# Editing a minibinder against a bacterial ketosteroid isomerase-like protein

Target, a bacterial ketosteroid isomerase-like protein: MDARTKQHQLDTAAMAAIVDALAKAKSRQDIDAAMAVYHPQCVLEAPPFGSRREGSAQIHASLEGFFSLFPDYAVSLQGQAVSGDTLVSWGSIHLTLTGTPGGQVPNGKRATVPVFILFRFRDDRVIWESFNFDLASLCRQSGVSLDAFASASN

Starting binder, 68 residues: DQEVTIEEFYEILLEEFKEKVKEQADEDESEEEIKEELTFIESMIDRVVEILAEDNGDGDSNIKFIRR

This is the structural model for those sequences.
């Protein structure tokens, strides 16, 4: 491995710009723009769903599924902070649940819930994302029970 | 850009969210619903602090706020 493949550490403003671009892409359901932000080896975790996706193909499929469930998803970022190579962003997400894996019928109301999203970066792209929102509140506002998102493994 | 300790970050972030939850609560929201949201927020801030402390290693690096 030669020295030119070693990172240039992103400054805080560059990290924030990358995250802002991703947030804007996702808020308009622009999967191609979102995928341009993700490193090909990125890991995307969504702990409320118990999911972990690795690599471009799995992340692309995850975004397709997510925007099918929440076709009006948007995020309002209120603040960001950096420590080392990790950026945390926080705010609210706004989204209308259209269905559930278990067949519960949502009430069609748009929910607003808190979100905390963590990022790490490689080669000026997101290499890791942890997408954390209040699933209990989403379910309550949507009129479904929390187990509406039970694992599809059964 | 403001640098704060992990403890200051925790306090600042918790207060921001407490204020937001109060501003967004409507008259129909129960105390139980508000408590659930605050519990989620506190648990997430705890988790965020743990992750940021791990990345900084020796604790010689502070957390850098990006003001909006």
């Amino acid at each position: 491995m030669d020295a030119r493949t070693k990172q240039h550490q992103l400054d805080t403003a560059a990290m924030a710009a990358i995250v802002d671009a991703l947030a804007k892409a996702k808020s308009r359901q622009d999967i191609d723009a979102a995928m341009a932000v993700y490193h090909p080896q990125c890991v995307l975790e969504a702990p409320p769903f118990g999911s972990r996706r690795e690599g471009s193909a799995q992340i692309h499929a995850s975004l397709e599924g997510f925007f099918s469930l929440f076709p009006d998803y948007a995020v309002s970022l209120q603040g960001q902070a950096v420590s080392g190579d990790t950026l945390v962003s926080w705010g609210s997400i706004h989204l209308t649940l259209t269905g559930t894996p278990g067949g519960q019928v949502p009430n069609g109301k748009r929910a607003t819930v808190p979100v905390f999203i963590l990022f790490r970066f490689r080669d000026d792209r997101v290499i890791w994302e942890s997408f954390n929102f209040d699933l209990a509140s989403l379910c309550r506002q949507s009129g479904v029970s929390l187990d509406a998102f039970a694992s599809a493994s059964n | 850009d403001q640098e704060v300790t992990i403890e200051e970050f925790y306090e600042i972030l918790l207060e921001e969210f407490k204020e937001k939850v109060k501003e967004q609560a409507d008259e129909d929201e129960s105390e139980e619903e508000i408590k659930e949201e605050l519990t989620f927020i506190e648990s997430m801030i705890d988790r965020v602090v743990e992750i940021l402390a791990e990345d900084n290693g020796d604790g010689d690096s502070n957390i850098k706020f990006i003001r909006r």

The site is mostly β-sheet, with the target's Val88, Trp90, Pro114, Phe116 and Leu118 forming a hydrophobic patch bordered by polar residues. The binder lays two helices across it, while its second strand pairs with the backbone of target Gln80 and Val82. All structures and binding outcomes here come from prediction, not measurement.

## Design 1: E36P, F65K, R68K

With E36P, F65K and R68K, the modelled interface deteriorates. Binder positions 36 and 68 let go of the target's Ala136 and Leu77/Gln78, and Glu33 loses its salt bridge to target Arg140. Lys65 still reaches target Trp90, but without an aromatic ring. Proline may also disturb helix 2, though no edit is isolated.

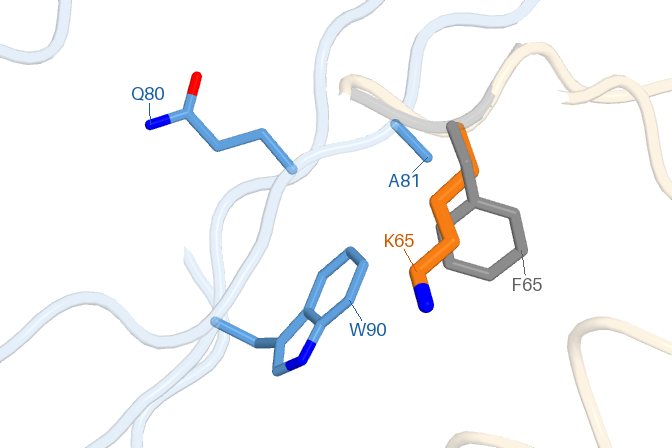
F65K near target Gln80, Ala81 and Trp90, with the old side chain gray, the new one orange and target residues blue. Dashes in these pictures mark polar contacts in a single prediction; some don't hold up in repeat predictions, and the text doesn't count them.

## Design 2: E29N, E37A, F65Y

The combination E29N, E37A and F65Y is predicted to bind worse. Tyr65 keeps the contact with target Trp90, and the replaced glutamates only grazed the target's Arg140, Pro114 and Asp134. Such small contact changes leave the loss unexplained.

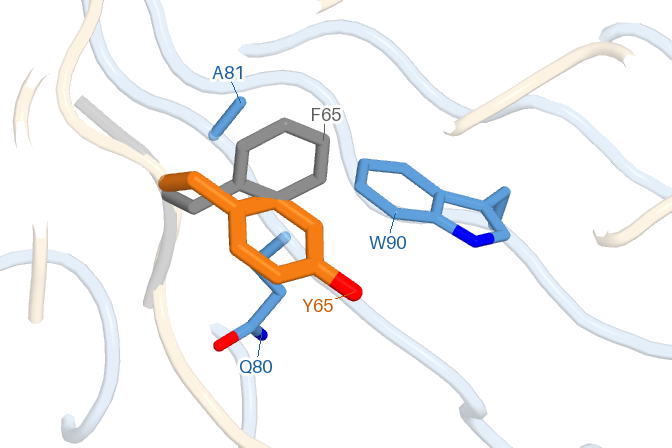
F65Y beside target Gln80, Ala81 and Trp90.

## Design 3: K20Y, L52T, F65Q

K20Y, L52T and F65Q come out behind in the prediction. In helix 1, Tyr20 trades hydrogen bonds to target Gln78 and Ser92 for contact with Pro114. In helix 2, Thr52 keeps target Ser83 but loses Thr86, and on the strand Gln65 leaves target Trp90. Any of these losses could contribute.

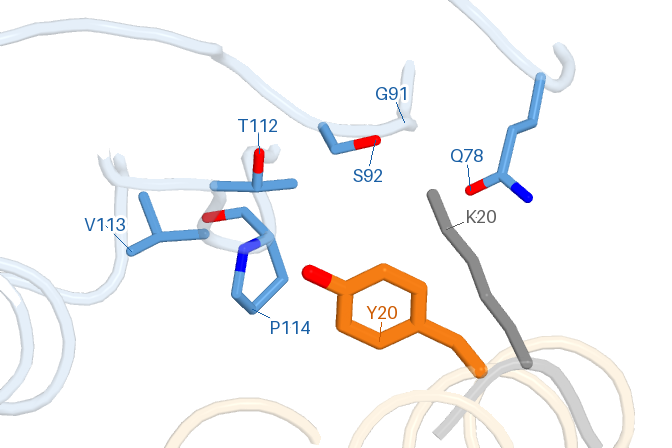
K20Y among target Gln78, Ser92 and Pro114.

## Design 4: F40Q, N56Y, F65A

Predicted affinity is much lower with F40Q, N56Y and F65A. The binder's Phe40 rested against target Pro114, Phe116, Phe133 and Asp134, whereas glutamine only skims Asp134 and Ala136. Ala65 cannot reach target Trp90, and Tyr56 forfeits the hydrogen bond to target Ser83. Stripping hydrophobic cover from separate places at once is a plausible cause.

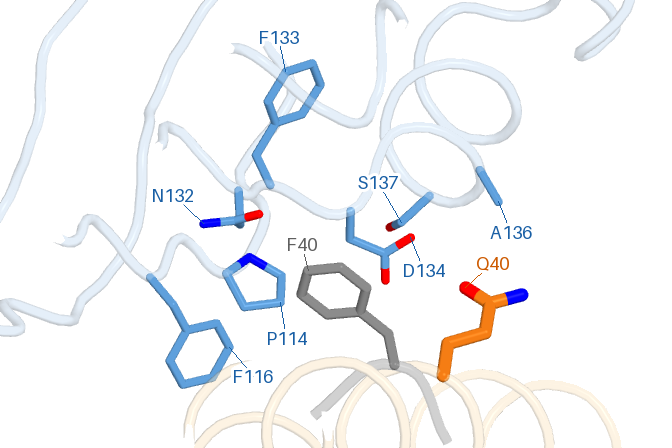
F40Q with target Pro114, Phe116, Phe133, Asp134 and Ala136.

## Design 5: L13E, I41M

With L13E and I41M, the binder is predicted to bind worse. Met41 keeps target Pro114 and adds Phe116, while Glu13 still lies against target Trp90. I suspect the cost is a carboxylate where leucine covered that ring, although the pair cannot be separated.

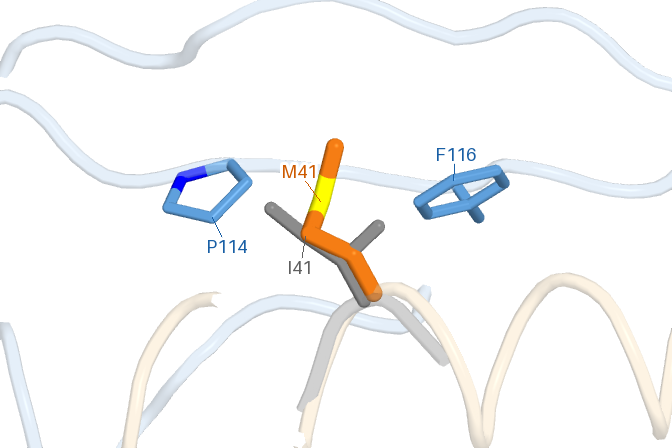
I41M beside target Pro114 and Phe116.

## Design 6: F40M, R68V

F40M and R68V leave predicted affinity about the same. Met40 gives up nearly all of phenylalanine's contacts, Val68 leaves target Leu77 and Gln78, and binder Glu33 loses target Arg140. The binder's Met44 extends to target Phe133 and Asp134, perhaps compensating, though that also happened in design 4. The working design remains the starting sequence.

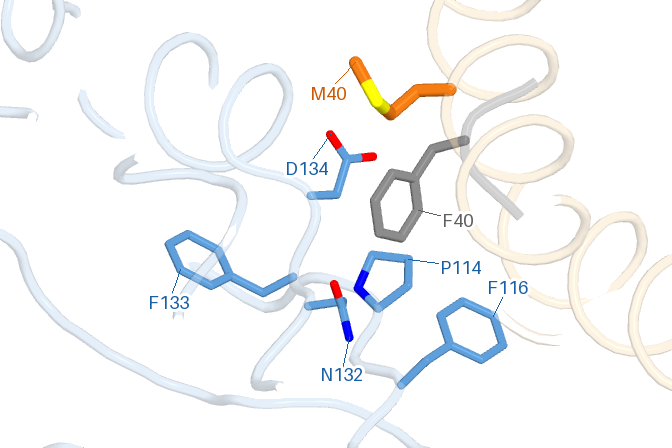
F40M with target Pro114, Phe116, Phe133 and Asp134.

## Design 7: I45D, L52Q

After I45D and L52Q, the modelled interface deteriorates sharply, and the binder cannot be placed reliably. Its Ile45 had covered target Phe116, and Leu52 lay against target Ser83 and Thr86. A charge and an amide on the hydrophobic face of helix 2 probably disrupt binding, folding or both.

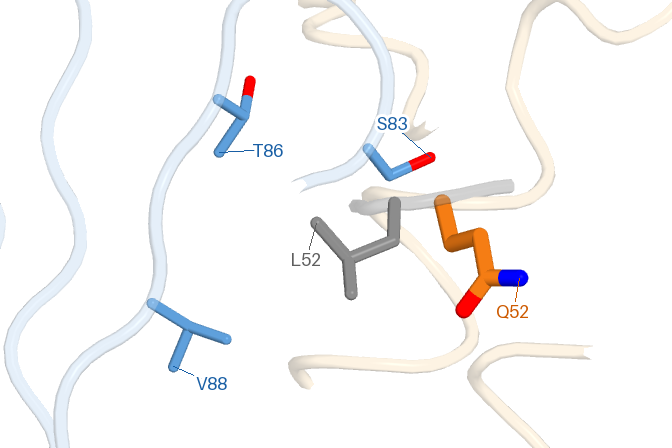
L52Q, laid onto the earlier design's pose, near target Ser83, Thr86 and Val88.

## Design 8: F17W, S43A

F17W and S43A come out ahead in the prediction and give the new working design. Trp17, in helix 1, retains target Trp90 and Phe116 and adds Gly91 and Pro114, while binder Ile41 also gains Phe116. The larger ring likely fills the patch more completely. Position 43 stays clear of the target, but alanine could help by stabilizing helix 2.

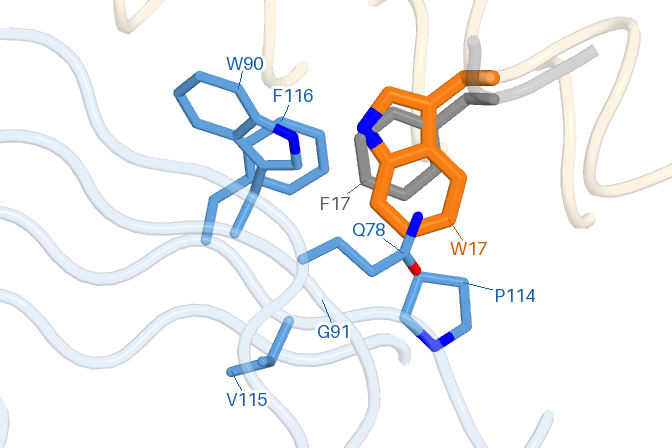
F17W against target Trp90, Gly91, Pro114 and Phe116.

## Design 9: E37D, F40L, I63N

E37D, F40L and I63N come out far behind in the prediction, with no dependable binding arrangement. The binder's Glu37 and Ile63 had only brushed the target, which draws attention to Phe40. Yet methionine was tolerated there, so losing the ring is an incomplete explanation. Asn63 might also destabilize the binder's strand.

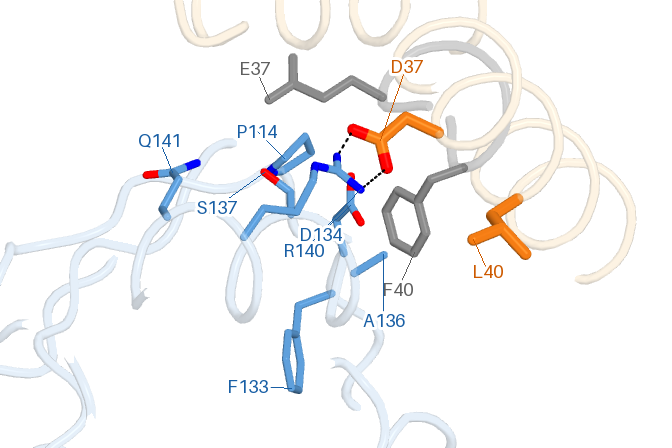
F40L and E37D near target Pro114, Phe133, Asp134 and Arg140.

## Design 10: M44V, I66H

The modelled interface holds steady with M44V and I66H, and neither is kept. Val44 still meets target Phe116 and Asn132. His66 loses side-chain contact with target Thr12 and Val82 but preserves the backbone hydrogen bond to Gln80, suggesting that strand pairing matters more here than the side chain.

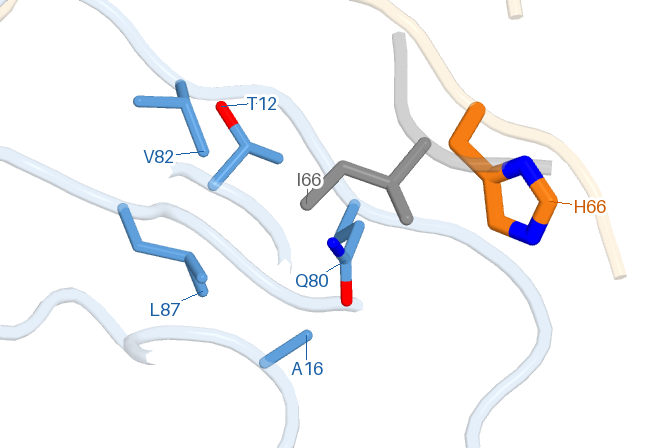
I66H near target Thr12, Gln80 and Val82.

## Design 11: E36M, I51L

For E36M and I51L, predicted affinity is essentially unchanged, so the working design stays. Met36 removes a negative charge near target Asp134 but also a salt bridge to Arg140. Leu51 adds target Thr86 and Trp128 to Leu118, while binder Val48 and Leu52 shed contacts. Gains and losses may cancel.

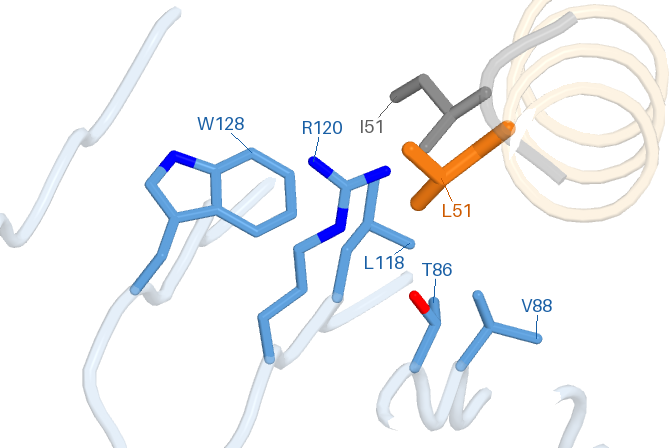
I51L among target Thr86, Leu118 and Trp128.

## Design 12: K20Q, E37Q, D55S

K20Q, E37Q and D55S come out level in the prediction and are set aside. Gln20 keeps the hydrogen bond to target Gln78 but not Ser92, and Gln37 gains one to target Ser137. Ser55 still bonds to target Thr86 but gives up the Arg120 salt bridge, which appears dispensable.

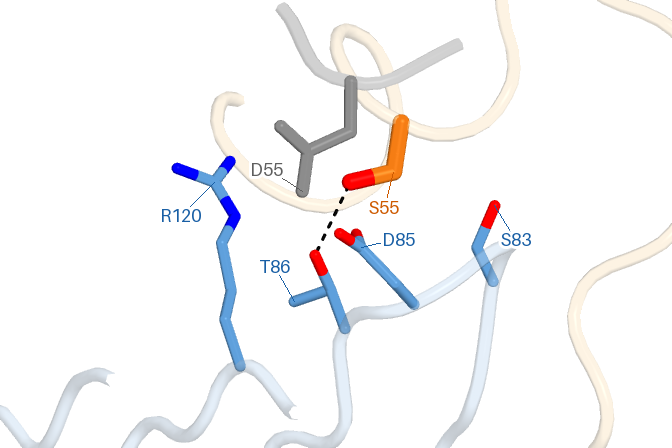
D55S with target Ser83, Asp85, Thr86 and Arg120.

## Design 13: L13M, D55F

With L13M and D55F, the binder is predicted to bind about as well as before, and the working design stands. Met13 maintains hydrophobic contact with target Trp90. Phe55 exchanges aspartate's polar bonds for packing against target Ser83, Asp85, Thr86 and Arg120, apparently an even trade.

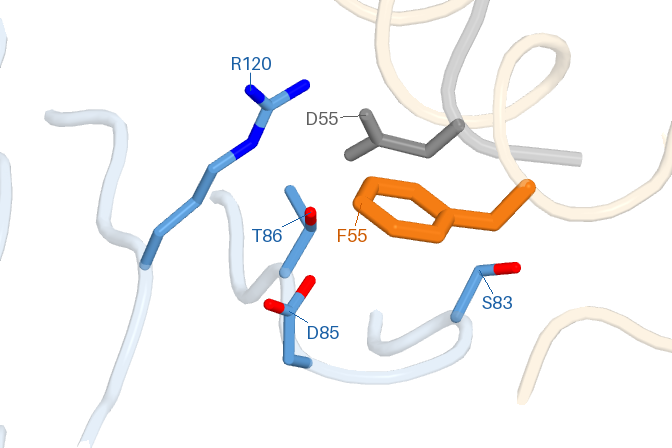
D55F against target Ser83, Asp85, Thr86 and Arg120.

## Design 14: D55R, I66M

D55R and I66M make little difference to predicted affinity and are not carried forward. Arg55 forms a salt bridge with target Asp85 but sits near the like-charged Arg120, so this mixed rim seems to accept either charge. Met66 keeps the backbone bond to target Gln80.

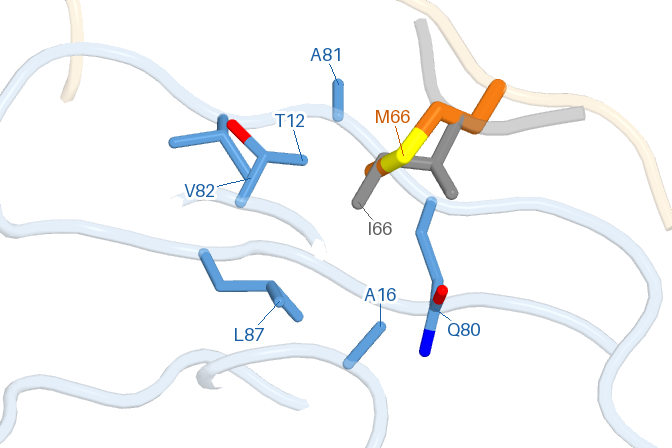
I66M near target Thr12, Gln80 and Val82.

## Design 15: V48S, D55S, R68N

With V48S, D55S and R68N, the modelled interface improves, and this becomes the working design. Ser55 trades its predecessor's bonds to target Thr86 and Arg120 for hydrogen bonds to the Ser83 and Asp85 backbone and the Asp85 side chain. Asn68 keeps target Leu77 and adds backbone pairing with Gln78. Ser48 retains target Val88 but loses Leu118, while binder Ile51 gains Thr86 and Val88.

A closer fit along the rim may explain the gain. However, both D55S and the Gln78 pairing have appeared without benefit, so the credit belongs to the combination.

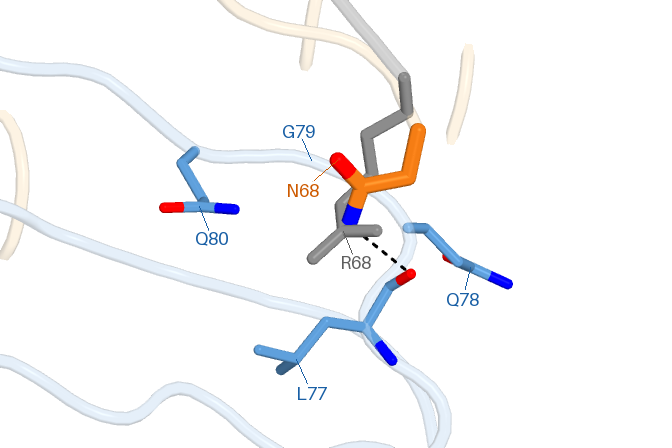
R68N alongside target Leu77, Gln78, Gly79 and Gln80.

## Design 16: I51V, F65Y

I51V and F65Y leave the modelled interface much as it was, and neither is adopted. The shorter Val51 keeps target Thr86 and Leu118 but loses Val88 and Trp128. Tyr65 stays against target Trp90, and its tolerance here hints that the glutamate edits mattered in design 2.

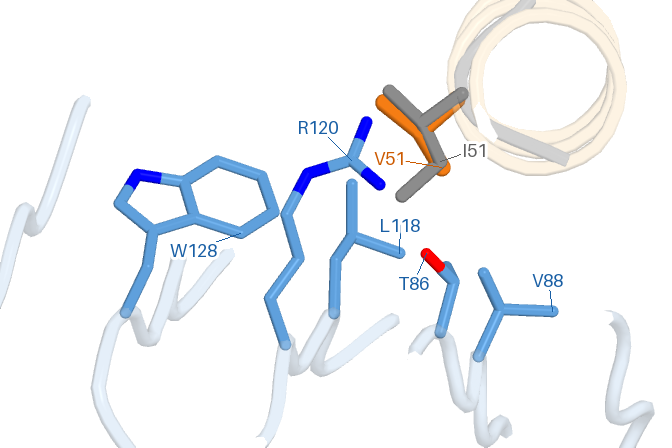
I51V among target Thr86, Val88, Leu118 and Trp128.

## What this target wants from a binder

Design 15 is the best overall, carrying F17W, S43A, V48S, D55S and R68N. It is predicted to bind far better than the starting binder, with a confidently modelled interface.

Final binder: DQEVTIEEFYEILLEEWKEKVKEQADEDESEEEIKEELTFIEAMIDRSVEILAESNGDGDSNIKFIRN

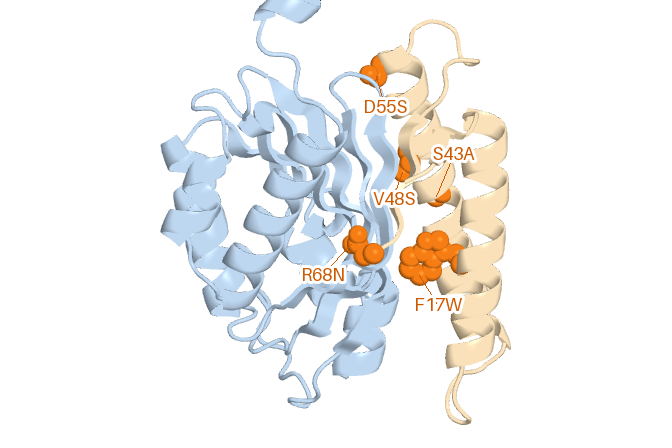
The final complex, with the target pale blue, the binder pale orange and side chains that differ from the start as orange spheres.

The predictions favor broad hydrophobic cover over the target's Trp90, Pro114 and Phe116. On the binder, that means tryptophan at 17, phenylalanine or tyrosine at 65, and nonpolar side chains at 9, 13, 41, 44 and 45. Phenylalanine is the safest choice at 40, although methionine is tolerated. Ile51 and Leu52 extend the cover toward target Thr86 and Val88.

At the rim, the predictions favor hydrogen bonding: lysine or glutamine at binder position 20 for target Gln78, Ser55 and Asn56 for the turn around target Ser83, and backbone pairing from positions 64, 66 and 68. Positions 55 and 66 accept varied side chains, and the individual salt bridges tested seem expendable.

The edits to avoid, all judged in combinations, are acids at binder positions 13 and 45, polar replacements at 40 and 52, loss of the ring at 65, and proline within helix 2.